# Substitutions in a helical minibinder against a Brevundimonas MmcQ/YjbR family protein

Target, an MmcQ/YjbR family DNA-binding protein from Brevundimonas: MTIEDVERYCLSLKAAVAERPFGPSLLVFKVGGKIFALLNEAEANVSFKASDIANELLREQGRARRAPYLPRGGWLNVEHLDAWHQDELNELIHWSYQRVTASLTRQARKDLGL

Starting binder, 72 residues: MSREELLRELFRRLAEIREKLRRGEDPDEVERELEELIEEMLDSGALNERTFSEAMEKYQEILDEIDRRRAQ

Modelled complex:
Amino acid sequence: MTIEDVERYCLSLKAAVAERPFGPSLLVFKVGGKIFALLNEAEANVSFKASDIANELLREQGRARRAPYLPRGGWLNVEHLDAWHQDELNELIHWSYQRVTASLTRQARKDLGL
Amino acid sequence: MSREELLRELFRRLAEIREKLRRGEDPDEVERELEELIEEMLDSGALNERTFSEAMEKYQEILDEIDRRRAQ
């Protein structure tokens, strides 16, 4: 995958928005005011929430690392985007998006059409 | 609450978590509180580039203290 592929997929998710609150190189994707992915365009890596199983498995395989800038529990960072199949990485990002939308209030989900 | 007031409150809470650790509270509980607060700070809309860097620096300092406490 490319940086552009990651951005395109994140923005394809319903009610997703992109912001740069922390500086020009870090593209932050939010839904309902909560972050579900961060794309570092300068370093070509992406961070997202992951299940406990995916976190353990991908880190043990050397395919992901703890995400910088984010709580140590539950966030992964993926480098070498070109080594990833779109379907696989998109599925991981989608899980992060679903986890974040599930954490929103009922009213917030209703307001967003979710 | 204004953006500036929210920012001051968030950093005050971060300092309070650090004090809990220094008073000898359970480092596992302190880490959970810390991680919840950091995520809240990042989601808040109150941070800019400078205050993001400051928050991350303080976060890392507290994590280092937690790790040292666990090693004892």
């Amino acid at each position: 995958m490319t940086i552009e592929d990651v951005e395109r997929y994140c923005l394809s998710l319903k009610a997703a928005v992109a912001e740069r609150p922390f500086g020009p190189s870090l593209l932050v994707f939010k839904v309902g005011g909560k972050i579900f992915a961060l794309l570092n365009e300068a370093e070509a890596n992406v961070s997202f929430k992951a299940s406990d199983i995916a976190n353990e498995l991908l880190r043990e395989q050397g395919r992901a690392r703890r995400a910088p800038y984010l709580p140590r529990g539950g966030w992964l960072n993926v480098e070498h985007l070109d080594a990833w199949h779109q379907d696989e990485l998109n599925e991981l990002i989608h899980w992060s998006y679903q986890r974040v939308t599930a954490s929103l209030t009922r009213q917030a989900r209703k307001d967003l059409g979710l | 609450m204004s953006r500036e007031e929210l920012l001051r409150e968030l950093f005050r809470r971060l300092a309070e978590i650090r004090e809990k650790l220094r008073r000898g509270e359970d480092p596992d509980e302190v880490e959970r509180e810390l991680e919840e607060l950091i995520e809240e700070m990042l989601d808040s809309g109150a941070l800019n580039e400078r205050t993001f860097s400051e928050a991350m620096e303080k976060y890392q300092e507290i994590l280092d203290e937690i790790d040292r406490r666990r090693a004892q």

The site centres on two target loops, one carrying F22 and G23, the other running from P68 through Y69, L70, P71 and R72 to G73. Neighbouring strands contribute L26, K30, K34, I35, K49 and W75. The surface thus mixes hydrophobic side chains with positive charges, and the binder meets it with helices 2 and 3 and the loop between them.

All structures and binding effects described here are computed predictions, not measurements. Each trial modifies the incumbent, the best design so far, and is compared with it.

## Trial 1: E35Y

Under E35Y, interaction with the target is predicted to be strongly disfavoured. On binder helix 2, E35 packs against target P71 and hydrogen-bonds to the backbone of R72 and G73. Tyrosine lies against the same residues without those bonds, and binder Y59 picks up target L70. A bulky ring may fit poorly against this stretch of loop. The incumbent stays.

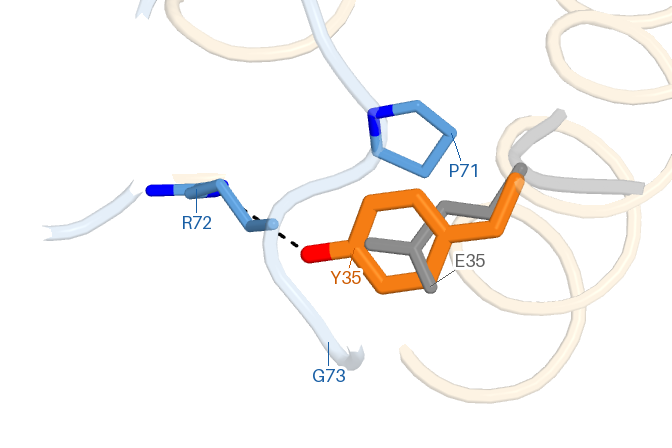
E35Y beside target P71, R72 and G73, with the old side chain in gray, the new one in orange and target residues in blue. In every panel, a dashed line is a polar contact in that particular model; the discussion ignores those that don't recur across predictions.

## Trial 2: D67H

Predicted affinity for D67H is severely compromised. D67, on binder helix 3, forms a salt bridge with target R72. Histidine only grazes that arginine, and binder L63 loses its packing against it too. A mostly neutral ring probably cannot hold R72 in place as a carboxylate does. D67 is retained.

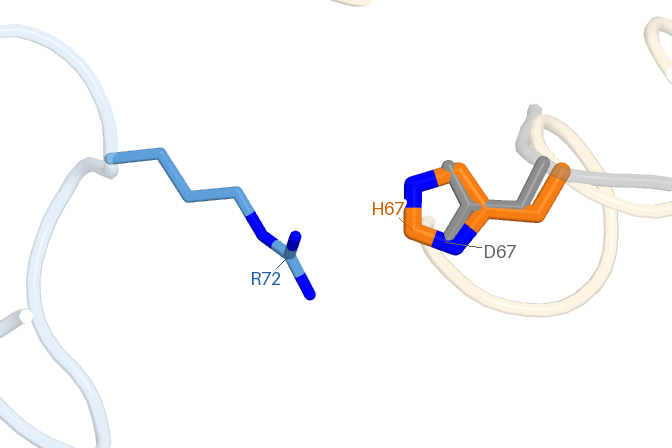
D67H shown with target R72.

## Trial 3: Y59M

The Y59M variant, modelled with the target, appears to be a weaker binder. Y59 on binder helix 3 rests on target P71 and hydrogen-bonds to the R72 backbone. Methionine keeps P71 and reaches Y69, but has no hydroxyl to make the bond. That loss, or the loss of a flat ring against proline, could explain the decline. Y59 stays.

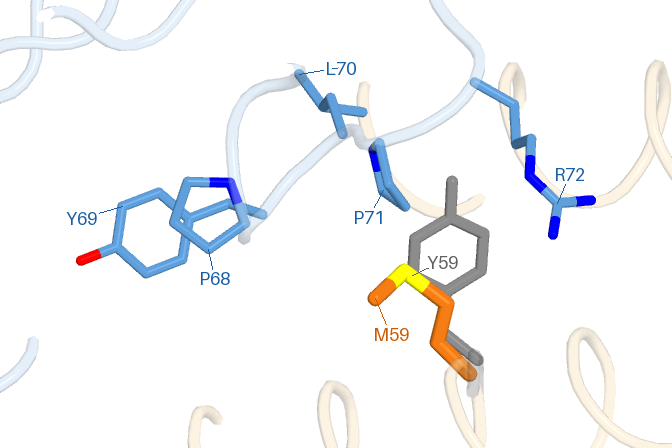
Y59M alongside the target loop from P68 to R72.

## Trial 4: L42I

The L42I variant is expected to lose much of its affinity. L42 on binder helix 2 packs against target F22 and L70, joining the two loops. With isoleucine, the complex cannot be placed reliably, so its contacts are unknown. The two side chains are isomers, which suggests that shape matters here beyond hydrophobicity. The substitution is dropped.

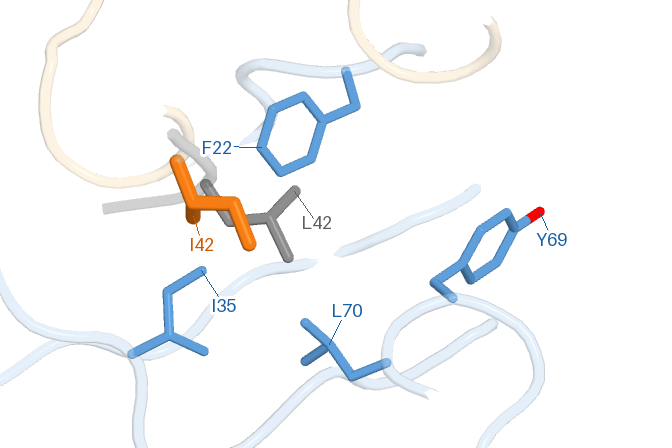
L42I among target F22, I35, Y69 and L70.

## Trial 5: E49I and F52L

Together, E49I and F52L sharply decrease predicted affinity. Both sit on binder helix 3. E49 lies against target F22 and G23, whereas isoleucine only brushes F22. F52 contacts target F22, L26 and Y69, and the smaller leucine gives up L26. Binder L42 also loses F22. Thinner packing around F22 is a plausible cause, though the effects of the substitutions cannot be separated. Neither is kept.

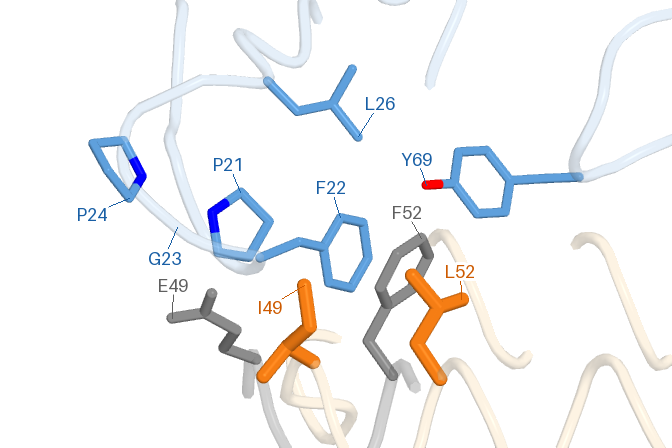
E49I and F52L with target P21 to P24, L26 and Y69.

## Trial 6: L42G and D43Q

With L42G and D43Q, the modelled interaction is heavily disfavoured. Glycine removes the helix 2 side chain that meets target F22 and L70, and tends to destabilise helices. Glutamine removes the charge of binder D43, which packs against target K34 and hydrogen-bonds to the I35 backbone. No dependable binding arrangement emerges, and either change could be responsible. The incumbent stands.

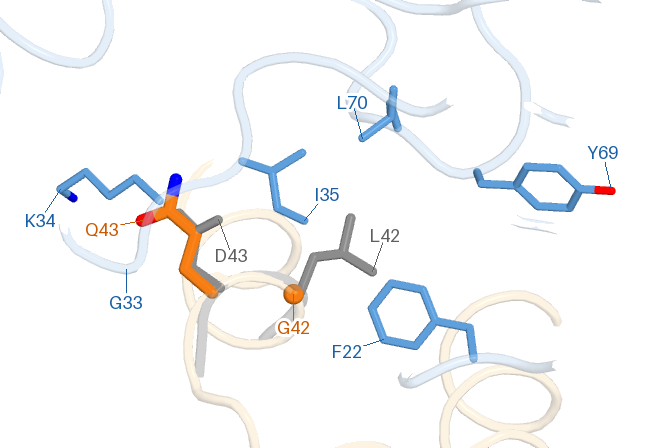
L42G and D43Q laid onto the earlier design's pose, near target F22, K34, I35, Y69 and L70.

## Trial 7: E39K and R70V

Computed affinity for E39K with R70V is badly compromised. E39 on binder helix 2 forms a salt bridge with target K49, so lysine would replace attraction with repulsion. R70V, on helix 3, removes a positive charge close to target R72, which in principle could help. The charge reversal is the likelier culprit, but the variant's placement is uncertain and neither change is tested alone. Both are discarded.

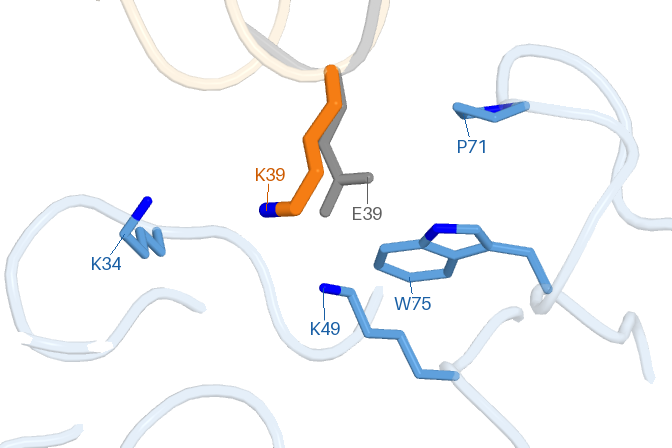
E39K laid onto the earlier design's pose, with target K34, K49, P71 and W75.

## Trial 8: L42F

In the modelled complex, L42F seems a much weaker binder. Phenylalanine keeps target L70 but contacts Y69 in place of F22. Taken with L42I, this suggests a space that suits leucine's particular shape and tolerates neither a ring nor a branch next to the backbone. L42 remains.

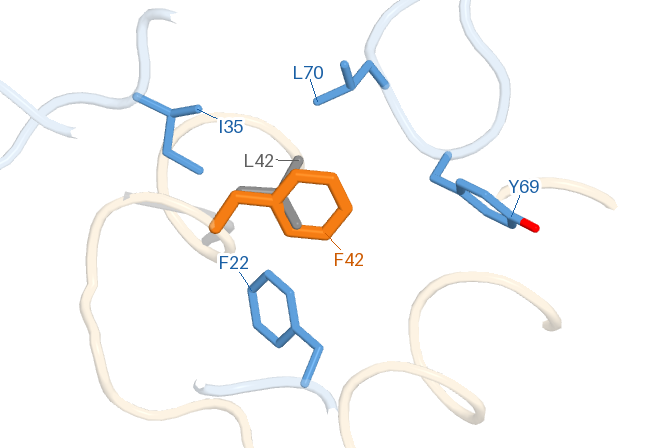
L42F with target F22, I35, Y69 and L70.

## Trial 9: F52Y

The F52Y variant is predicted to keep about the affinity of the incumbent. The ring still packs against target F22. It trades its packing on L26 and Y69 for a hydrogen bond to the Y69 backbone, while binder L42 gains target P71. These changes appear to cancel, and F52 is carried forward.

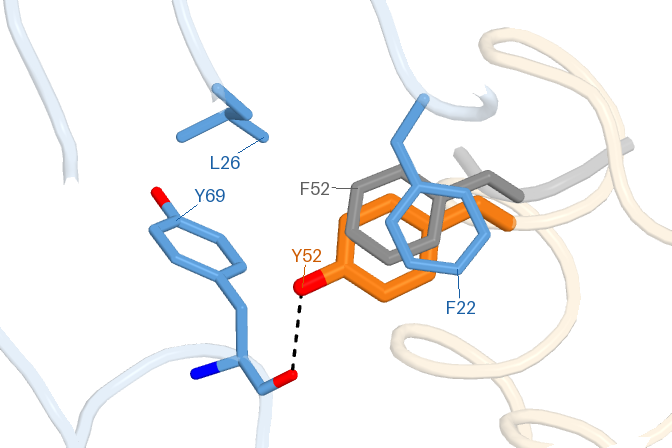
F52Y beside target F22, L26 and Y69.

## Trial 10: E35K and R70K

The E35K and R70K pair greatly lowers the binder's computed affinity. Lysine at binder position 35 cannot accept the backbone hydrogen bonds that glutamate does, and brings a long, positive side chain toward target R72. R70K preserves the like charge already near that arginine. E35K looks more disruptive, but this is an inference from chemistry, since the variant has no well-defined placement. The incumbent is unchanged.

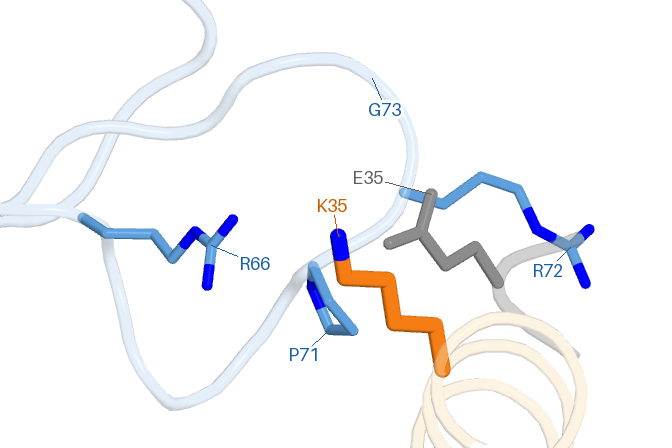
E35K with target R66, P71, R72 and G73.

## Trial 11: E31Q

Under E31Q, the predicted interaction is disfavoured. E31 on binder helix 2 forms a salt bridge with target R72. Glutamine, similar in size but neutral, makes only marginal contact, and new packing between binder Y59 and target L70 does not compensate. As with D67, the negative charge seems to be what counts. E31 stays.

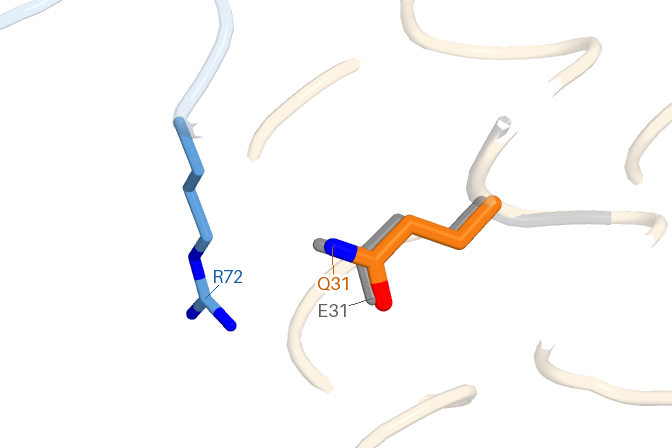
E31Q shown with target R72.

## Trial 12: M56Y

Expected affinity for M56Y is severely compromised. M56 on binder helix 3 packs against target Y69. With tyrosine there, the prediction does not settle on a convincing complex. A large, rigid ring may simply lack room against the loop. The substitution is not kept.

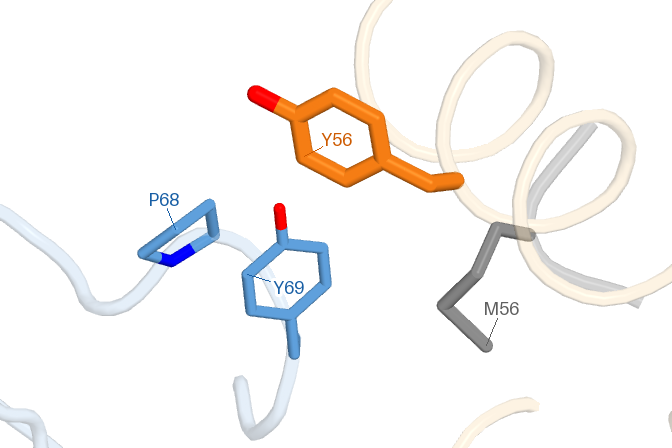
M56Y near target P68 and Y69.

## Trial 13: E29A and Q60K

The variant carrying E29A and Q60K is, as modelled, a stronger binder. Neither position 29 on helix 2 nor position 60 on helix 3 contacts the target consistently, before or after. Elsewhere, binder E39 gains a hydrogen bond to target W75. The effect may be indirect; the contacts do not show how it arises or which substitution is responsible. Both enter the new incumbent.

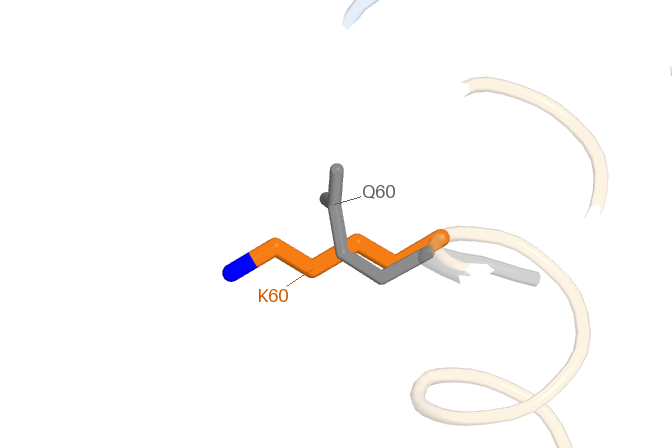
Q60K, with no target residue close enough to be drawn.

## Trial 14: L10W and L42I

The L10W and L42I variant is predicted to lose a great deal of affinity. Position 10, on binder helix 1, has no lasting target contact as either residue. I42 only skims target F22, I35, L70 and P71, where leucine packs properly on F22 and L70. Binder F52 and Y59 pick up target L26 and L70 respectively, but the bond from binder E39 to target W75 disappears. The result agrees with L42I alone, although L10W may contribute. Both are dropped.

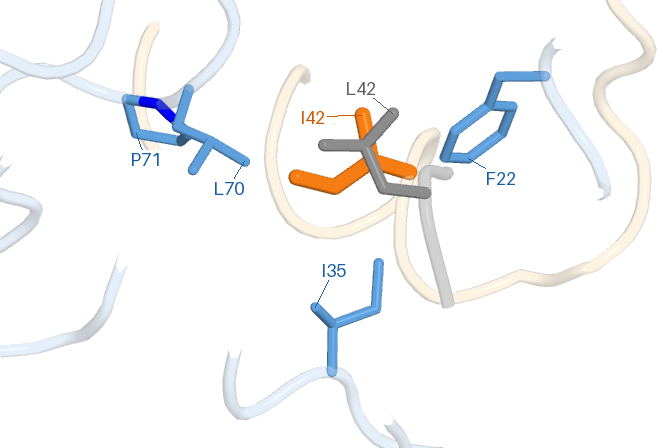
L42I with target F22, I35, L70 and P71.

## Trial 15: M56V

Within the binder, M56V increases predicted affinity. Valine keeps the contact with target Y69. Around it, binder I38 and Y59 gain packing on target L70, and binder F52 regains target L26. A shorter side chain may let the helices settle closer, which would also fit the result for the bulky M56Y. V56 joins A29 and K60 in the incumbent.

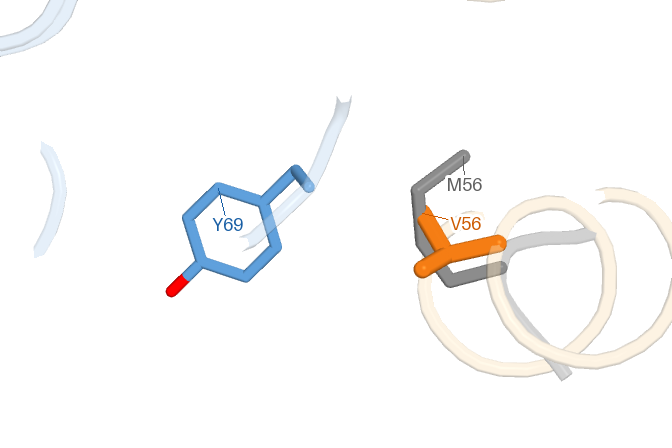
M56V beside target Y69.

## Trial 16: E35L and D43Y

With E35L and D43Y, interaction is predicted to be strongly disfavoured. In this incumbent, binder E35 merely packs against target R72, and leucine does likewise. Tyrosine at binder position 43 packs on target K34 and I35, but the backbone hydrogen bonds involving target K30 and I35 are gone. Binder E39 also leaves target W75 and binder I38 leaves target L70, while binder L63 gains target P71. The contacts point toward D43Y without isolating it. Neither substitution is kept.

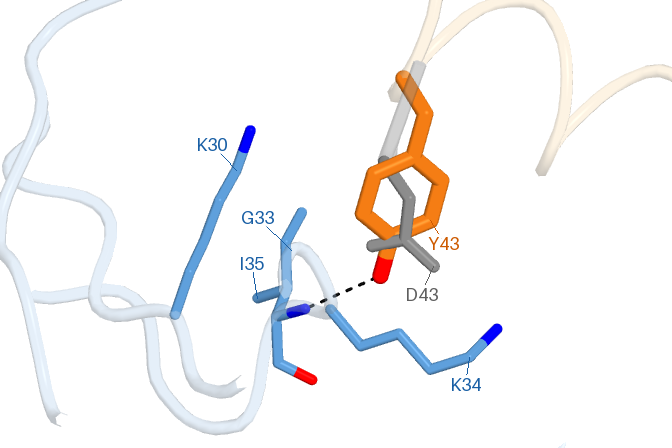
D43Y with target K30, G33, K34 and I35.

## Trial 17: E35V

Predicted affinity for E35V is improved. Valine makes only light contact with target R72 and G73, where glutamate packs against R72, so no new contact explains the gain. The backbone bonds of the starting E35 are already absent in this incumbent, perhaps leaving little to lose. A compact side chain may give the loop room that tyrosine, lysine and leucine do not, though those were tried alongside different residues elsewhere. V35 is carried forward.

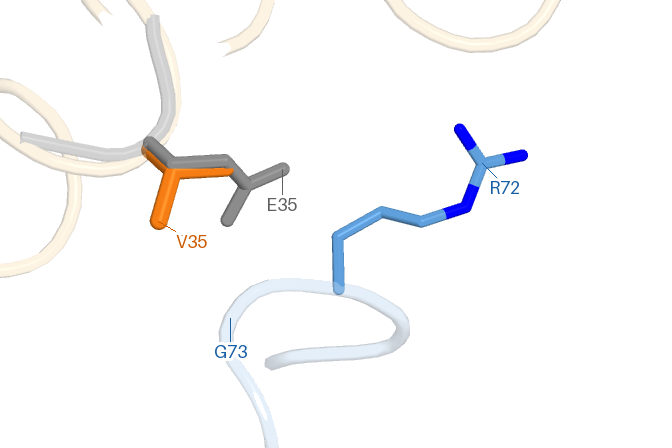
E35V beside target R72 and G73.

## The resulting design

The best design carries E29A, E35V, M56V and Q60K: MSREELLRELFRRLAEIREKLRRGEDPDAVERELVELIEEMLDSGALNERTFSEAVEKYKEILDEIDRRRAQ

Its predicted binding is far better than that of the starting design, and its interface is modelled with confidence. Binder K60, which had no consistent contact when introduced, now hydrogen-bonds to the backbone of target P68 and packs against P71.

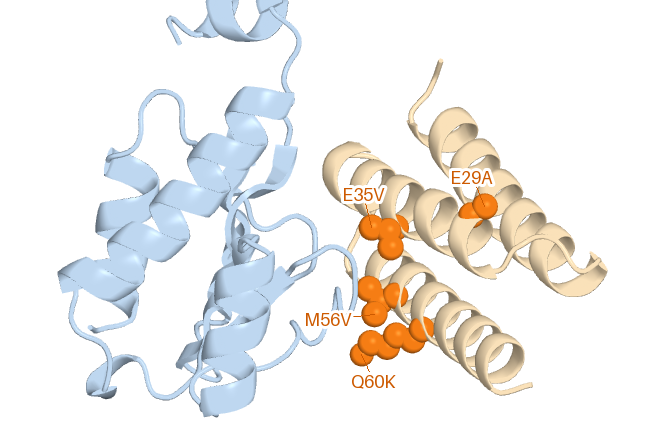
The whole final complex, with the target in pale blue, the binder in pale orange and the side chains that differ from the start as orange spheres.

## What this target wants from a binder

The predictions favour a closely fitted hydrophobic centre. Binder position 42 prefers leucine against target F22 and L70, over both isoleucine and phenylalanine. Position 52 takes phenylalanine or tyrosine against target F22, and position 59 prefers tyrosine to methionine beside target P71. Binder I38, L47, E49 and L63 complete the packing, though none is tested alone.

Around that centre, they favour acidic side chains facing the target's positive residues. The evidence is clearest for binder E31 and D67, which pair with target R72. Binder E39, at target K49 and W75, and D43, at target K34 and I35, also look worth keeping, on the evidence of paired substitutions only.

At binder positions 35 and 56, compact valine is favoured, and A29 with K60 helps as a pair. The changes to avoid are bulky rings at 35 and 56, reshaping L42, neutralising the partners of target R72 and, less certainly, placing lysine opposite the target's positive charges.